The target is a histone acetyltransferase Rv0428c-like SH3 domain-containing protein from Miniimonas.

Target sequence: MEEPLRAGDRVVLRYRLSEAEVAAAPDGPHLTDVVGVLTQVGADAVVVDSRRGPVTVARSAVVLAKRLPPALPRC

Starting nanobody, numbered sequentially along the chain: QVQLVESGGGSVQAGGSLRLSCAASGRTVSDLAMAWFRQAPGKERENVAVIRAGSGSTYYAESVKGRFTISRDNAKNTVYLQMNSLKPEDTAVYYCAAFDFNSYYLNDPDYYEYWGQGTQVTVSS

Predicted starting complex, target first:
Amino acid sequence: MEEPLRAGDRVVLRYRLSEAEVAAAPDGPHLTDVVGVLTQVGADAVVVDSRRGPVTVARSAVVLAKRLPPALPRC
Amino acid sequence: QVQLVESGGGSVQAGGSLRLSCAASGRTVSDLAMAWFRQAPGKERENVAVIRAGSGSTYYAESVKGRFTISRDNAKNTVYLQMNSLKPEDTAVYYCAAFDFNSYYLNDPDYYEYWGQGTQVTVSS
């Protein structure tokens, strides 16, 4: 149903935190998100180049993916 | 498809107040995460305040906390920024922005899909 994700797409991904991430902040969220440009699209995981640096997300953890238009230019 | 139009900008002396308005069309403002950003010349666009979809819980940049208040009026489909105790450092173009859903990172302008044209605020000493 969804269009395939490709390197170069700007996306927001909502994904489940890993067991280790949840354990590190027991009162914290179990879901989070990241926005940025996909730099790697593998069979099992993708890498998003975000303002906070690269974030690797397992494809099985993704709850929602949305393509976004290009970011607004800075200064 | 969402359209945002800011108004209420202008010039004011330090210590004064202004209220900015962001009229939305296309979507109900309570269904969107909405925010105010500002940009001074030569600087990056920075978050000022956020009001989250649904609950309406708010977040403020440290530099404006206690002075600025974000609110929404669902009947007018409008979001406001009440700015009190204005300082020359608050001089900037102020932008209204919207995004489809809540996030822990709504202070990041990269999340926002819809933007207004901006309204100038100038605070003279």

Every structure and outcome here comes from computation, and none has been measured in an experiment.

## Trial 1: Y105F/D108E/P109L/D110P

In the binder's CDR3 loop, Y105 packs on target R52, while D108, P109 and D110 gather around target R51. Both aspartates form salt bridges with it, and D110 also binds target R10 and R74. Is Y105F/D108E/P109L/D110P neutral for predicted binding?

Result: No, it is highly detrimental, and the starting design remains the reference, the best so far. No reliable pose emerges. Proline at 110 removes a charge and constrains the backbone, a plausible cost, but any of the four mutations could contribute.

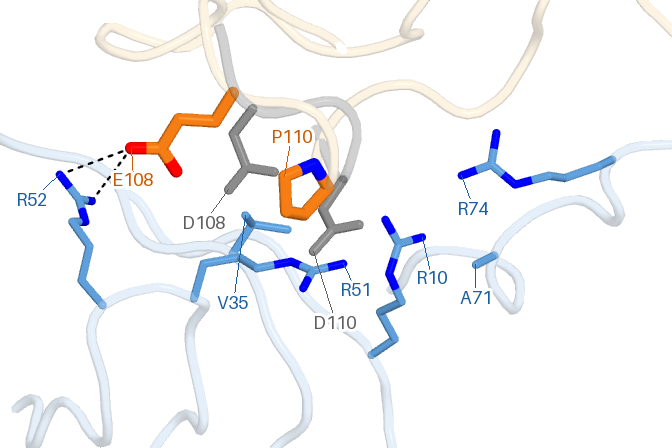
D110P and D108E near target R10, R51 and R74, with old side chains gray, new ones orange and target residues blue. Each close-up shows one of several predicted models, with close polar atoms joined by dashes; the text counts only contacts that most of the models share.

## Trial 2: N102L

Binder N102, in CDR3, makes a backbone hydrogen bond to target R14. Does N102L affect how the binder is predicted to bind?

Result: It seems to: binding weakens, and the mutation is dropped. The backbone bond survives and binder Y104 gains contacts with target L31 and T32, but binder Y111 loses a hydrogen bond to target D33. Leucine may shift the loop unfavorably.

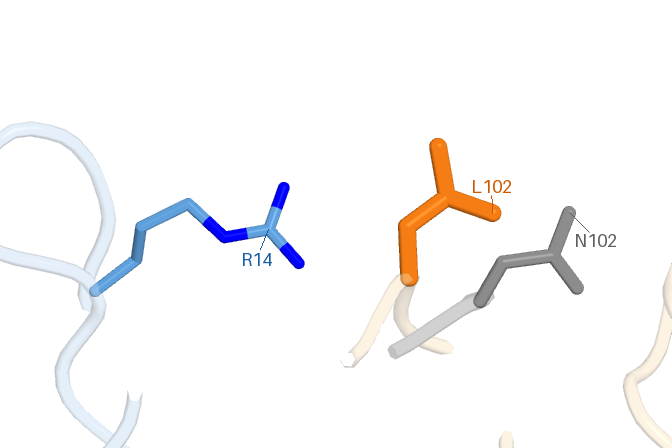
N102L beside target R14, with the old binder laid onto the new pose.

## Trial 3: F99L

Binder F99, early in CDR3, rests against target V12. Does the F99L variant show enhanced predicted affinity over the reference?

Result: Yes, greatly enhanced, and it becomes the reference. L99 packs on target K66 instead. Binder Y104 moves from target P29 onto R14, L31 and T32, while binder F101 leaves target R14 and binder Y105 leaves target R52. The smaller side chain probably lets the loop settle closer against the target's strands.

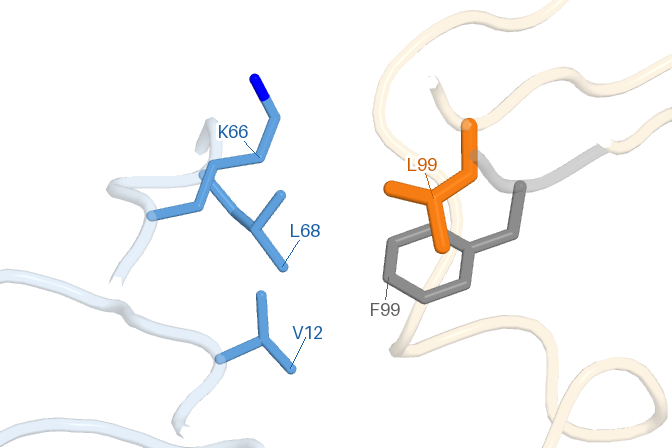
F99L with target V12, K66 and L68.

## Trial 4: Y104F

Binder Y104 now packs on target R14, L31, T32 and D33, with a backbone hydrogen bond to D33. Is Y104F, which removes its hydroxyl, a neutral change in the prediction?

Result: No, it is detrimental and is set aside. F104 keeps all those contacts, and binder F101 even gains packing on target R14 and D33. The contacts do not explain the decline.

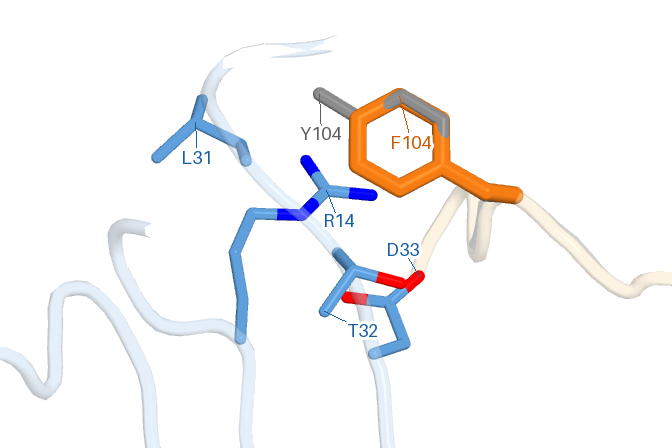
Y104F among target R14, L31, T32 and D33.

## Trial 5: D100Y/F101L/Y104K/Y111E

In CDR3, D100 forms a salt bridge with target K66, and F101 packs on target V12, L64 and K66. Y104 and Y111 both lie against the target strand carrying D33. Does D100Y/F101L/Y104K/Y111E affect modelled binding?

Result: It seems to: binding weakens sharply, and the reference stands. The model cannot place the binder with confidence. Losing a salt bridge and turning two packed rings into charges could each be costly, but their effects cannot be separated here.

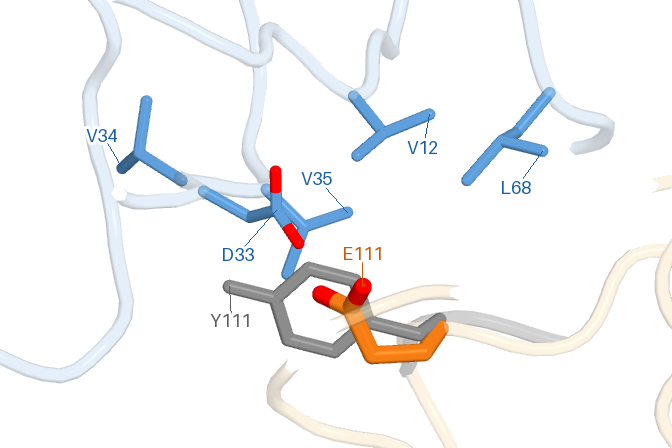
Y111E near target V12, D33, V34 and V35, with the variant laid onto the earlier design's pose.

## Trial 6: F101I

The ring of binder F101 covers target V12, L64 and K66. Does the F101I variant have higher computed affinity than the reference?

Result: No, lower, so F101 stays. I101 reaches only target L64, and binder Y104 loses its packing on target R14. In this version of the loop, the shorter side chain appears to leave part of the patch uncovered.

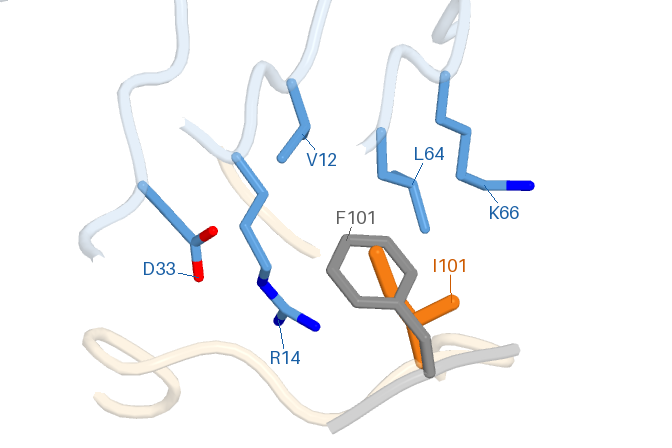
F101I facing target V12, L64 and K66.

## Trial 7: S30R/L99V/Y104F/Y105F

Binder S30, in CDR1, has no consistent target contact. L99 packs on target K66, Y104 lies across target R14 and L31 to D33, and Y105 hydrogen-bonds to target T32 and packs on D33. Is S30R/L99V/Y104F/Y105F neutral as far as predicted binding goes?

Result: No, it is beneficial, and all four mutations enter the reference. R30 makes no lasting contact, V99 only grazes target K66, F104 keeps the tyrosine's contacts, and F105 retains just the packing on target D33. The contacts do not account for the gain, and no single mutation can take credit. Since Y104F alone was unfavorable, its effect may depend on its neighbors.

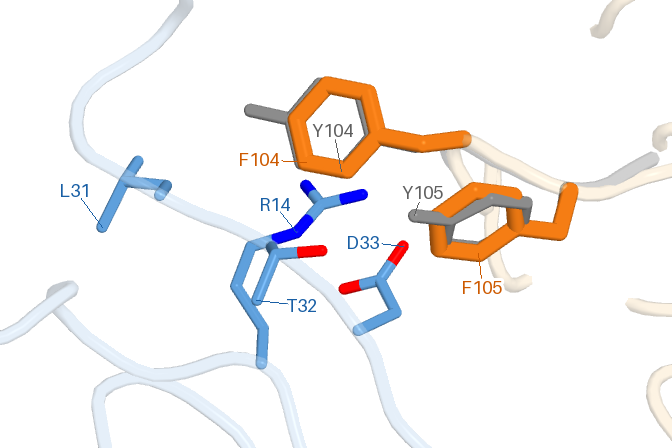
Y104F and Y105F beside target R14, L31, T32 and D33.

## Trial 8: D100W

Binder D100 pairs its negative charge with target K66. Does D100W change how well the binder is expected to bind?

Result: It seems to: binding becomes much weaker, and D100 is kept. No dependable pose is found. Tryptophan cannot form the salt bridge and needs far more room, so lost charge pairing, crowding or both may be responsible.

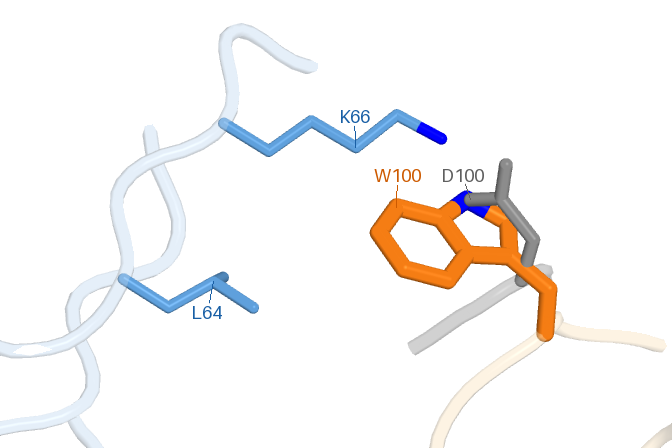
D100W near target L64 and K66.

## Trial 9: D100E/F101L/F104W/F105M

Binder D100 and F101 both meet target K66, with F101 also covering target V12, R14 and L64. F104 and F105 both pack on target D33. Does the D100E/F101L/F104W/F105M variant show enhanced modelled affinity over the reference?

Result: No, greatly diminished, and it is discarded. Its pose is too uncertain to interpret. Each mutation preserves charge or hydrophobic character, which suggests that side-chain length and shape matter too, though the culprit is unknown.

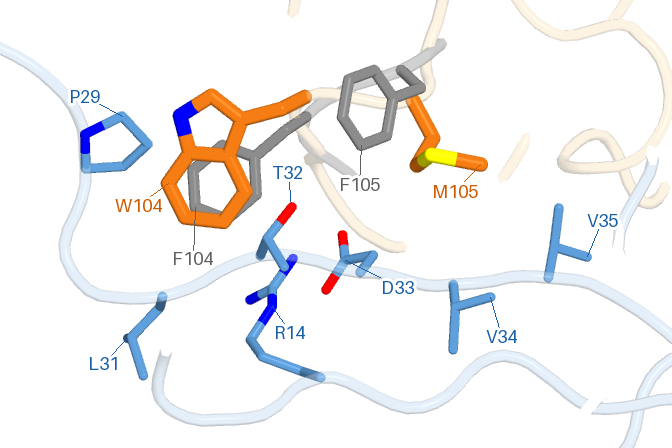
F104W and F105M near target R14, L31, T32 and D33.

## Trial 10: F104Y

Binder F104 sits against target R14, L31, T32 and D33. Is F104Y, which restores the hydroxyl, neutral for computed binding?

Result: No, it is detrimental, so F104 remains. The tyrosine leaves that site for target P29, and binder F101 loses contact with target L64. Tyrosine did better than phenylalanine in trial 4, so the preference probably depends on the surrounding loop, which has since changed at 99 and 105.

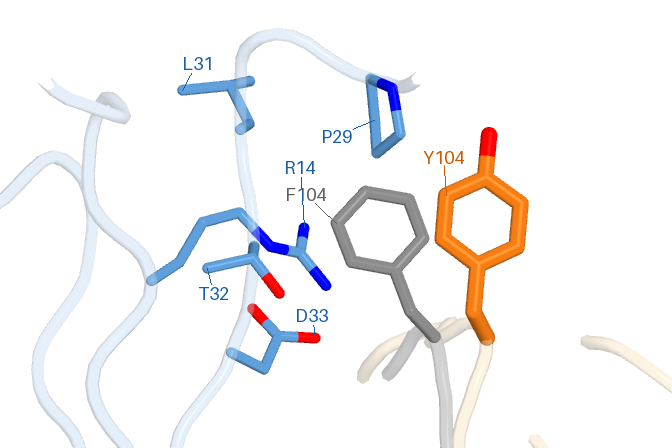
F104Y with target R14, P29, L31, T32 and D33.

## Trial 11: S103Y

Binder S103, a small CDR3 residue, hydrogen-bonds to target D33. Does S103Y affect the predicted binding?

Result: It seems to: binding weakens, and the serine is retained. Y103 trades the hydrogen bond for packing on target V12 and D33. Binder D108 gains a salt bridge to target R51, but binder F101 loses target V12 and framework R45 loses target L72. The new ring may compete with F101 for space.

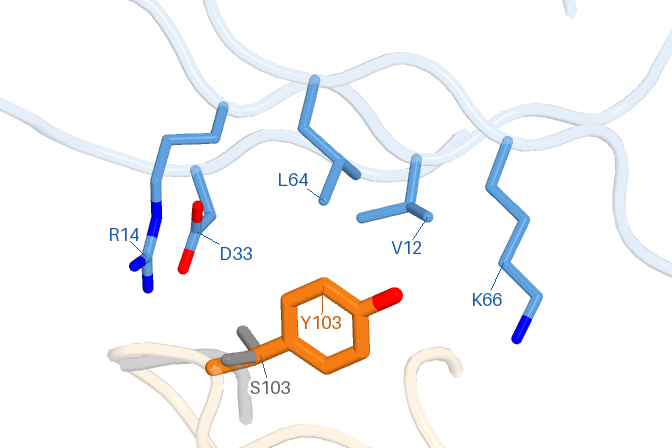
S103Y beside target V12, R14 and D33.

## Trial 12: Y111L

Binder Y111 packs on target V12, D33, V34 and V35 and hydrogen-bonds to the backbone of D33 and V35. Is the Y111L variant predicted to bind more tightly than the reference?

Result: No, far less tightly, and it is not carried forward. L111 touches only target V12, and binder R45 loses target L72. Leucine is hydrophobic, but it apparently cannot replace a broad ring whose hydroxyl can bond to the edge of a strand.

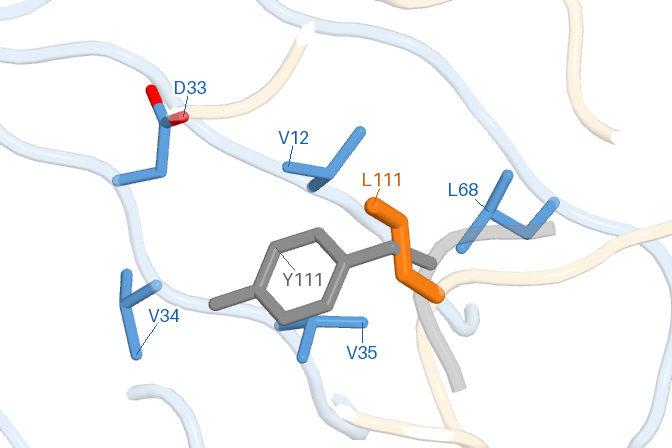
Y111L facing target V12, D33, V34 and V35.

## Trial 13: F101Y/N102D/D110Q/E113F

Binder F101 covers the patch around target V12, and N102 makes its backbone bond to target R14. Later in CDR3, D110 and E113 form salt bridges with target R51 and K66, respectively. Is F101Y/N102D/D110Q/E113F a neutral change for modelled binding?

Result: No, it is highly detrimental, leaving the reference unchanged. The prediction settles on no trustworthy pose. Removing two acidic partners of basic target residues is a likely cause, although the other mutations may contribute.

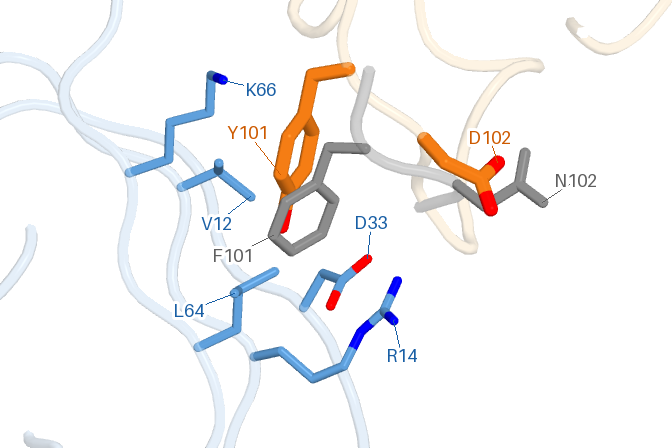
F101Y and N102D near target V12, R14, L64 and K66.

## Trial 14: F101I

Binder F101 packs on target V12, R14, L64 and K66, in a reference that has acquired S30R/L99V/Y104F/Y105F since trial 6. Does F101I affect predicted binding in this setting?

Result: It seems to: binding improves, and this variant becomes the reference. I101 now reaches target V12, L64 and K66. Binder framework residue Q39 gains a hydrogen bond to the backbone of target R74, while binder R45 loses target L72 and S103 loses its bond to target D33. The altered loop may position isoleucine to cover a patch it previously could not.

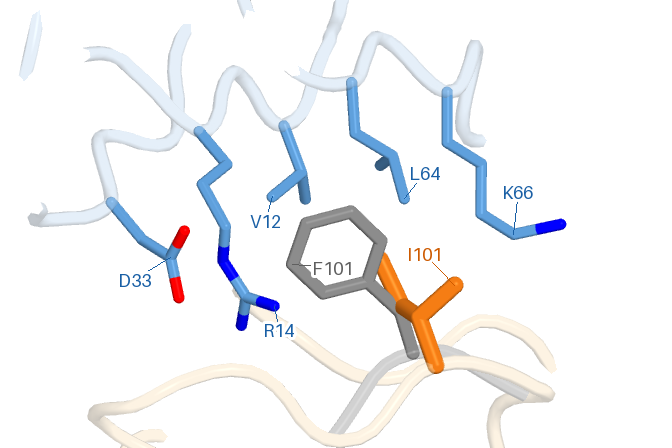
F101I among target V12, R14, L64 and K66.

## Trial 15: S103E

Binder S103 now only brushes target V12, R14 and D33. Does the S103E variant show enhanced computed affinity over the reference?

Result: No, greatly diminished, and S103 stays. No convincing pose is obtained. Glutamate could in principle pair with target R14, but it may crowd the site or be repelled by target D33.

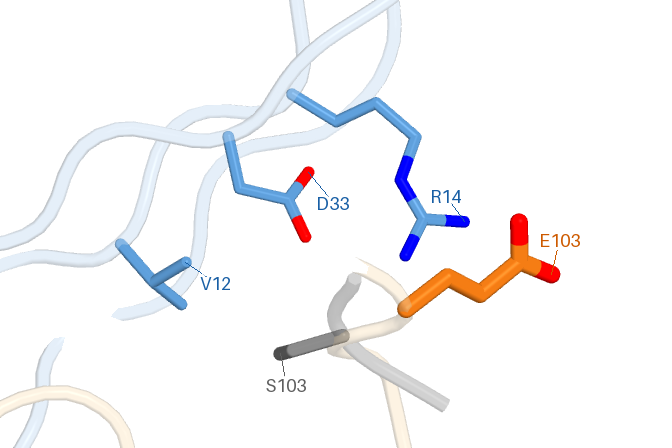
S103E near target V12, R14 and D33.

## Trial 16: S103Q

Glutamine is about the size of glutamate but uncharged. Given the light contact of binder S103 with target V12, R14 and D33, is S103Q neutral for predicted binding?

Result: No, it is highly detrimental and is also dropped. Q103 touches the same residues just as lightly, and binder Q39 loses its bond to target R74. These contacts explain little, but tyrosine, glutamate and glutamine all fare worse than serine, suggesting that size is the shared problem.

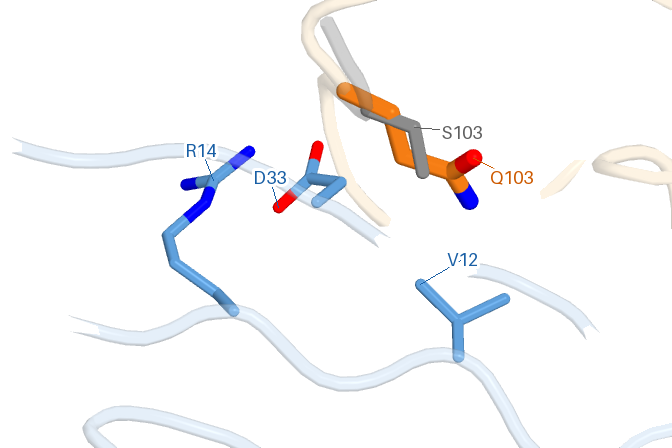
S103Q beside target V12, R14 and D33.

## Trial 17: Y111Q

Binder Y111 still packs on target V12 and D33 to V35 and bonds to that strand's backbone. Does Y111Q affect how the binder is expected to bind?

Result: It seems to: binding weakens greatly, and Y111 is kept. The binder's placement becomes uncertain. Glutamine offers hydrogen bonding and leucine offered hydrophobic packing, yet neither suffices, so the site probably needs the tyrosine's combination of both.

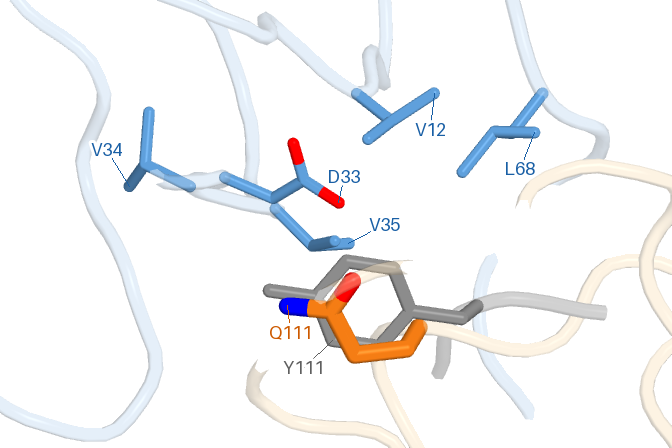
Y111Q near target V12, D33, V34 and V35.

## Trial 18: F104A

Binder F104 packs on target R14, L31, T32 and D33 and makes a backbone bond to D33. Does the F104A variant have greater predicted affinity than the reference?

Result: No, lower, and the ring stays. A104 makes only faint contact with target D33. Binder S103 regains its hydrogen bond to that residue, which apparently does not make up for the lost packing.

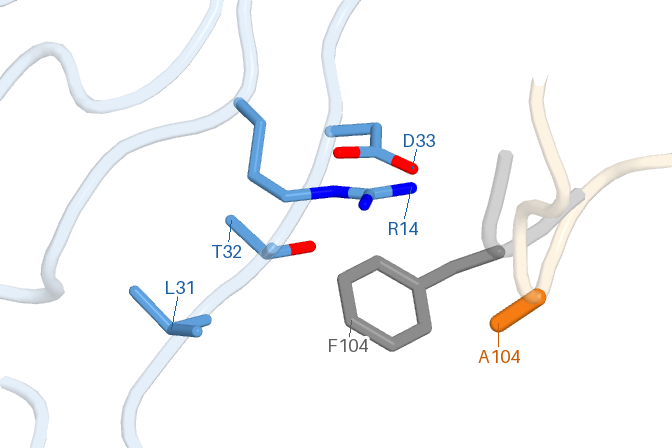
F104A with target R14, L31, T32 and D33.

## Trial 19: D110F

Binder D110 forms a salt bridge with target R51, packs on target V35 and R51, and makes a backbone hydrogen bond to target R10. Is D110F neutral as far as modelled binding goes?

Result: No, it is highly detrimental, and the reference holds. No credible pose results. This arginine-rich site probably favors a compact acid, which fits the poor showing of the earlier combinations containing D110P and D110Q.

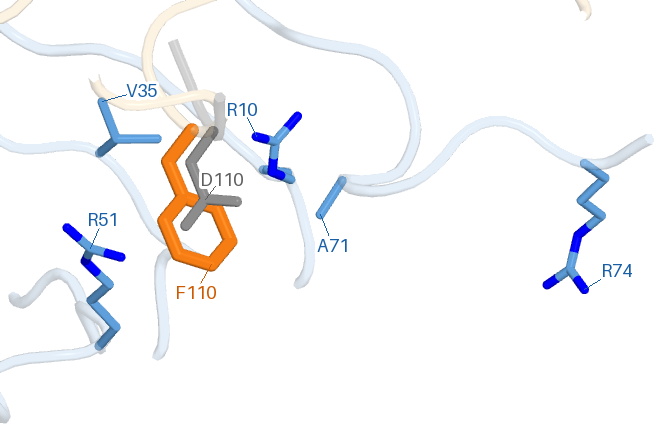
D110F near target R10, V35, R51 and R74.

## What this target wants from a binder

The best design is the trial 14 variant, carrying S30R/F99V/F101I/Y104F/Y105F. It has a confidently modelled interface and is predicted to bind far better than the starting nanobody.

Final sequence: QVQLVESGGGSVQAGGSLRLSCAASGRTVRDLAMAWFRQAPGKERENVAVIRAGSGSTYYAESVKGRFTISRDNAKNTVYLQMNSLKPEDTAVYYCAAVDINSFFLNDPDYYEYWGQGTQVTVSS

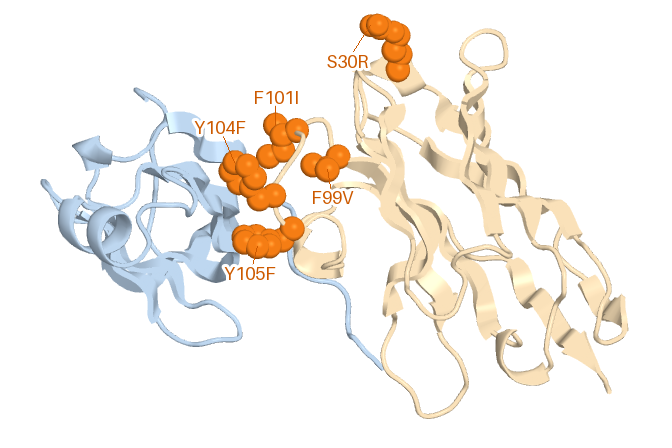
The final complex, with the target pale blue, the binder pale orange and side chains that differ from the start as orange spheres.

The predictions favor a CDR3 that covers the target's strands with hydrophobic side chains and meets its basic residues with acids. Binder Y111 supplies both packing and hydrogen bonds along target D33 to V35. D100 pairs with target K66 and D110 with target R51. E113 also pairs with target K66, though it was never changed alone. From the framework, Q39 and W115 contact target R74 and L72.

At binder position 99, the predictions favor an aliphatic residue smaller than phenylalanine. Position 101 suits a hydrophobic side chain against target V12, L64 and K66, and 104 suits an aromatic ring across target R14 and L31 to D33. Isoleucine at 101 and phenylalanine at 104 are preferred only in the later loop, so these choices need judging alongside their neighbors.

The changes to avoid, by these predictions, are swapping the acids at 100 or 110 for bulky rings, replacing Y111, enlarging S103, putting leucine at 102 and removing the ring at 104.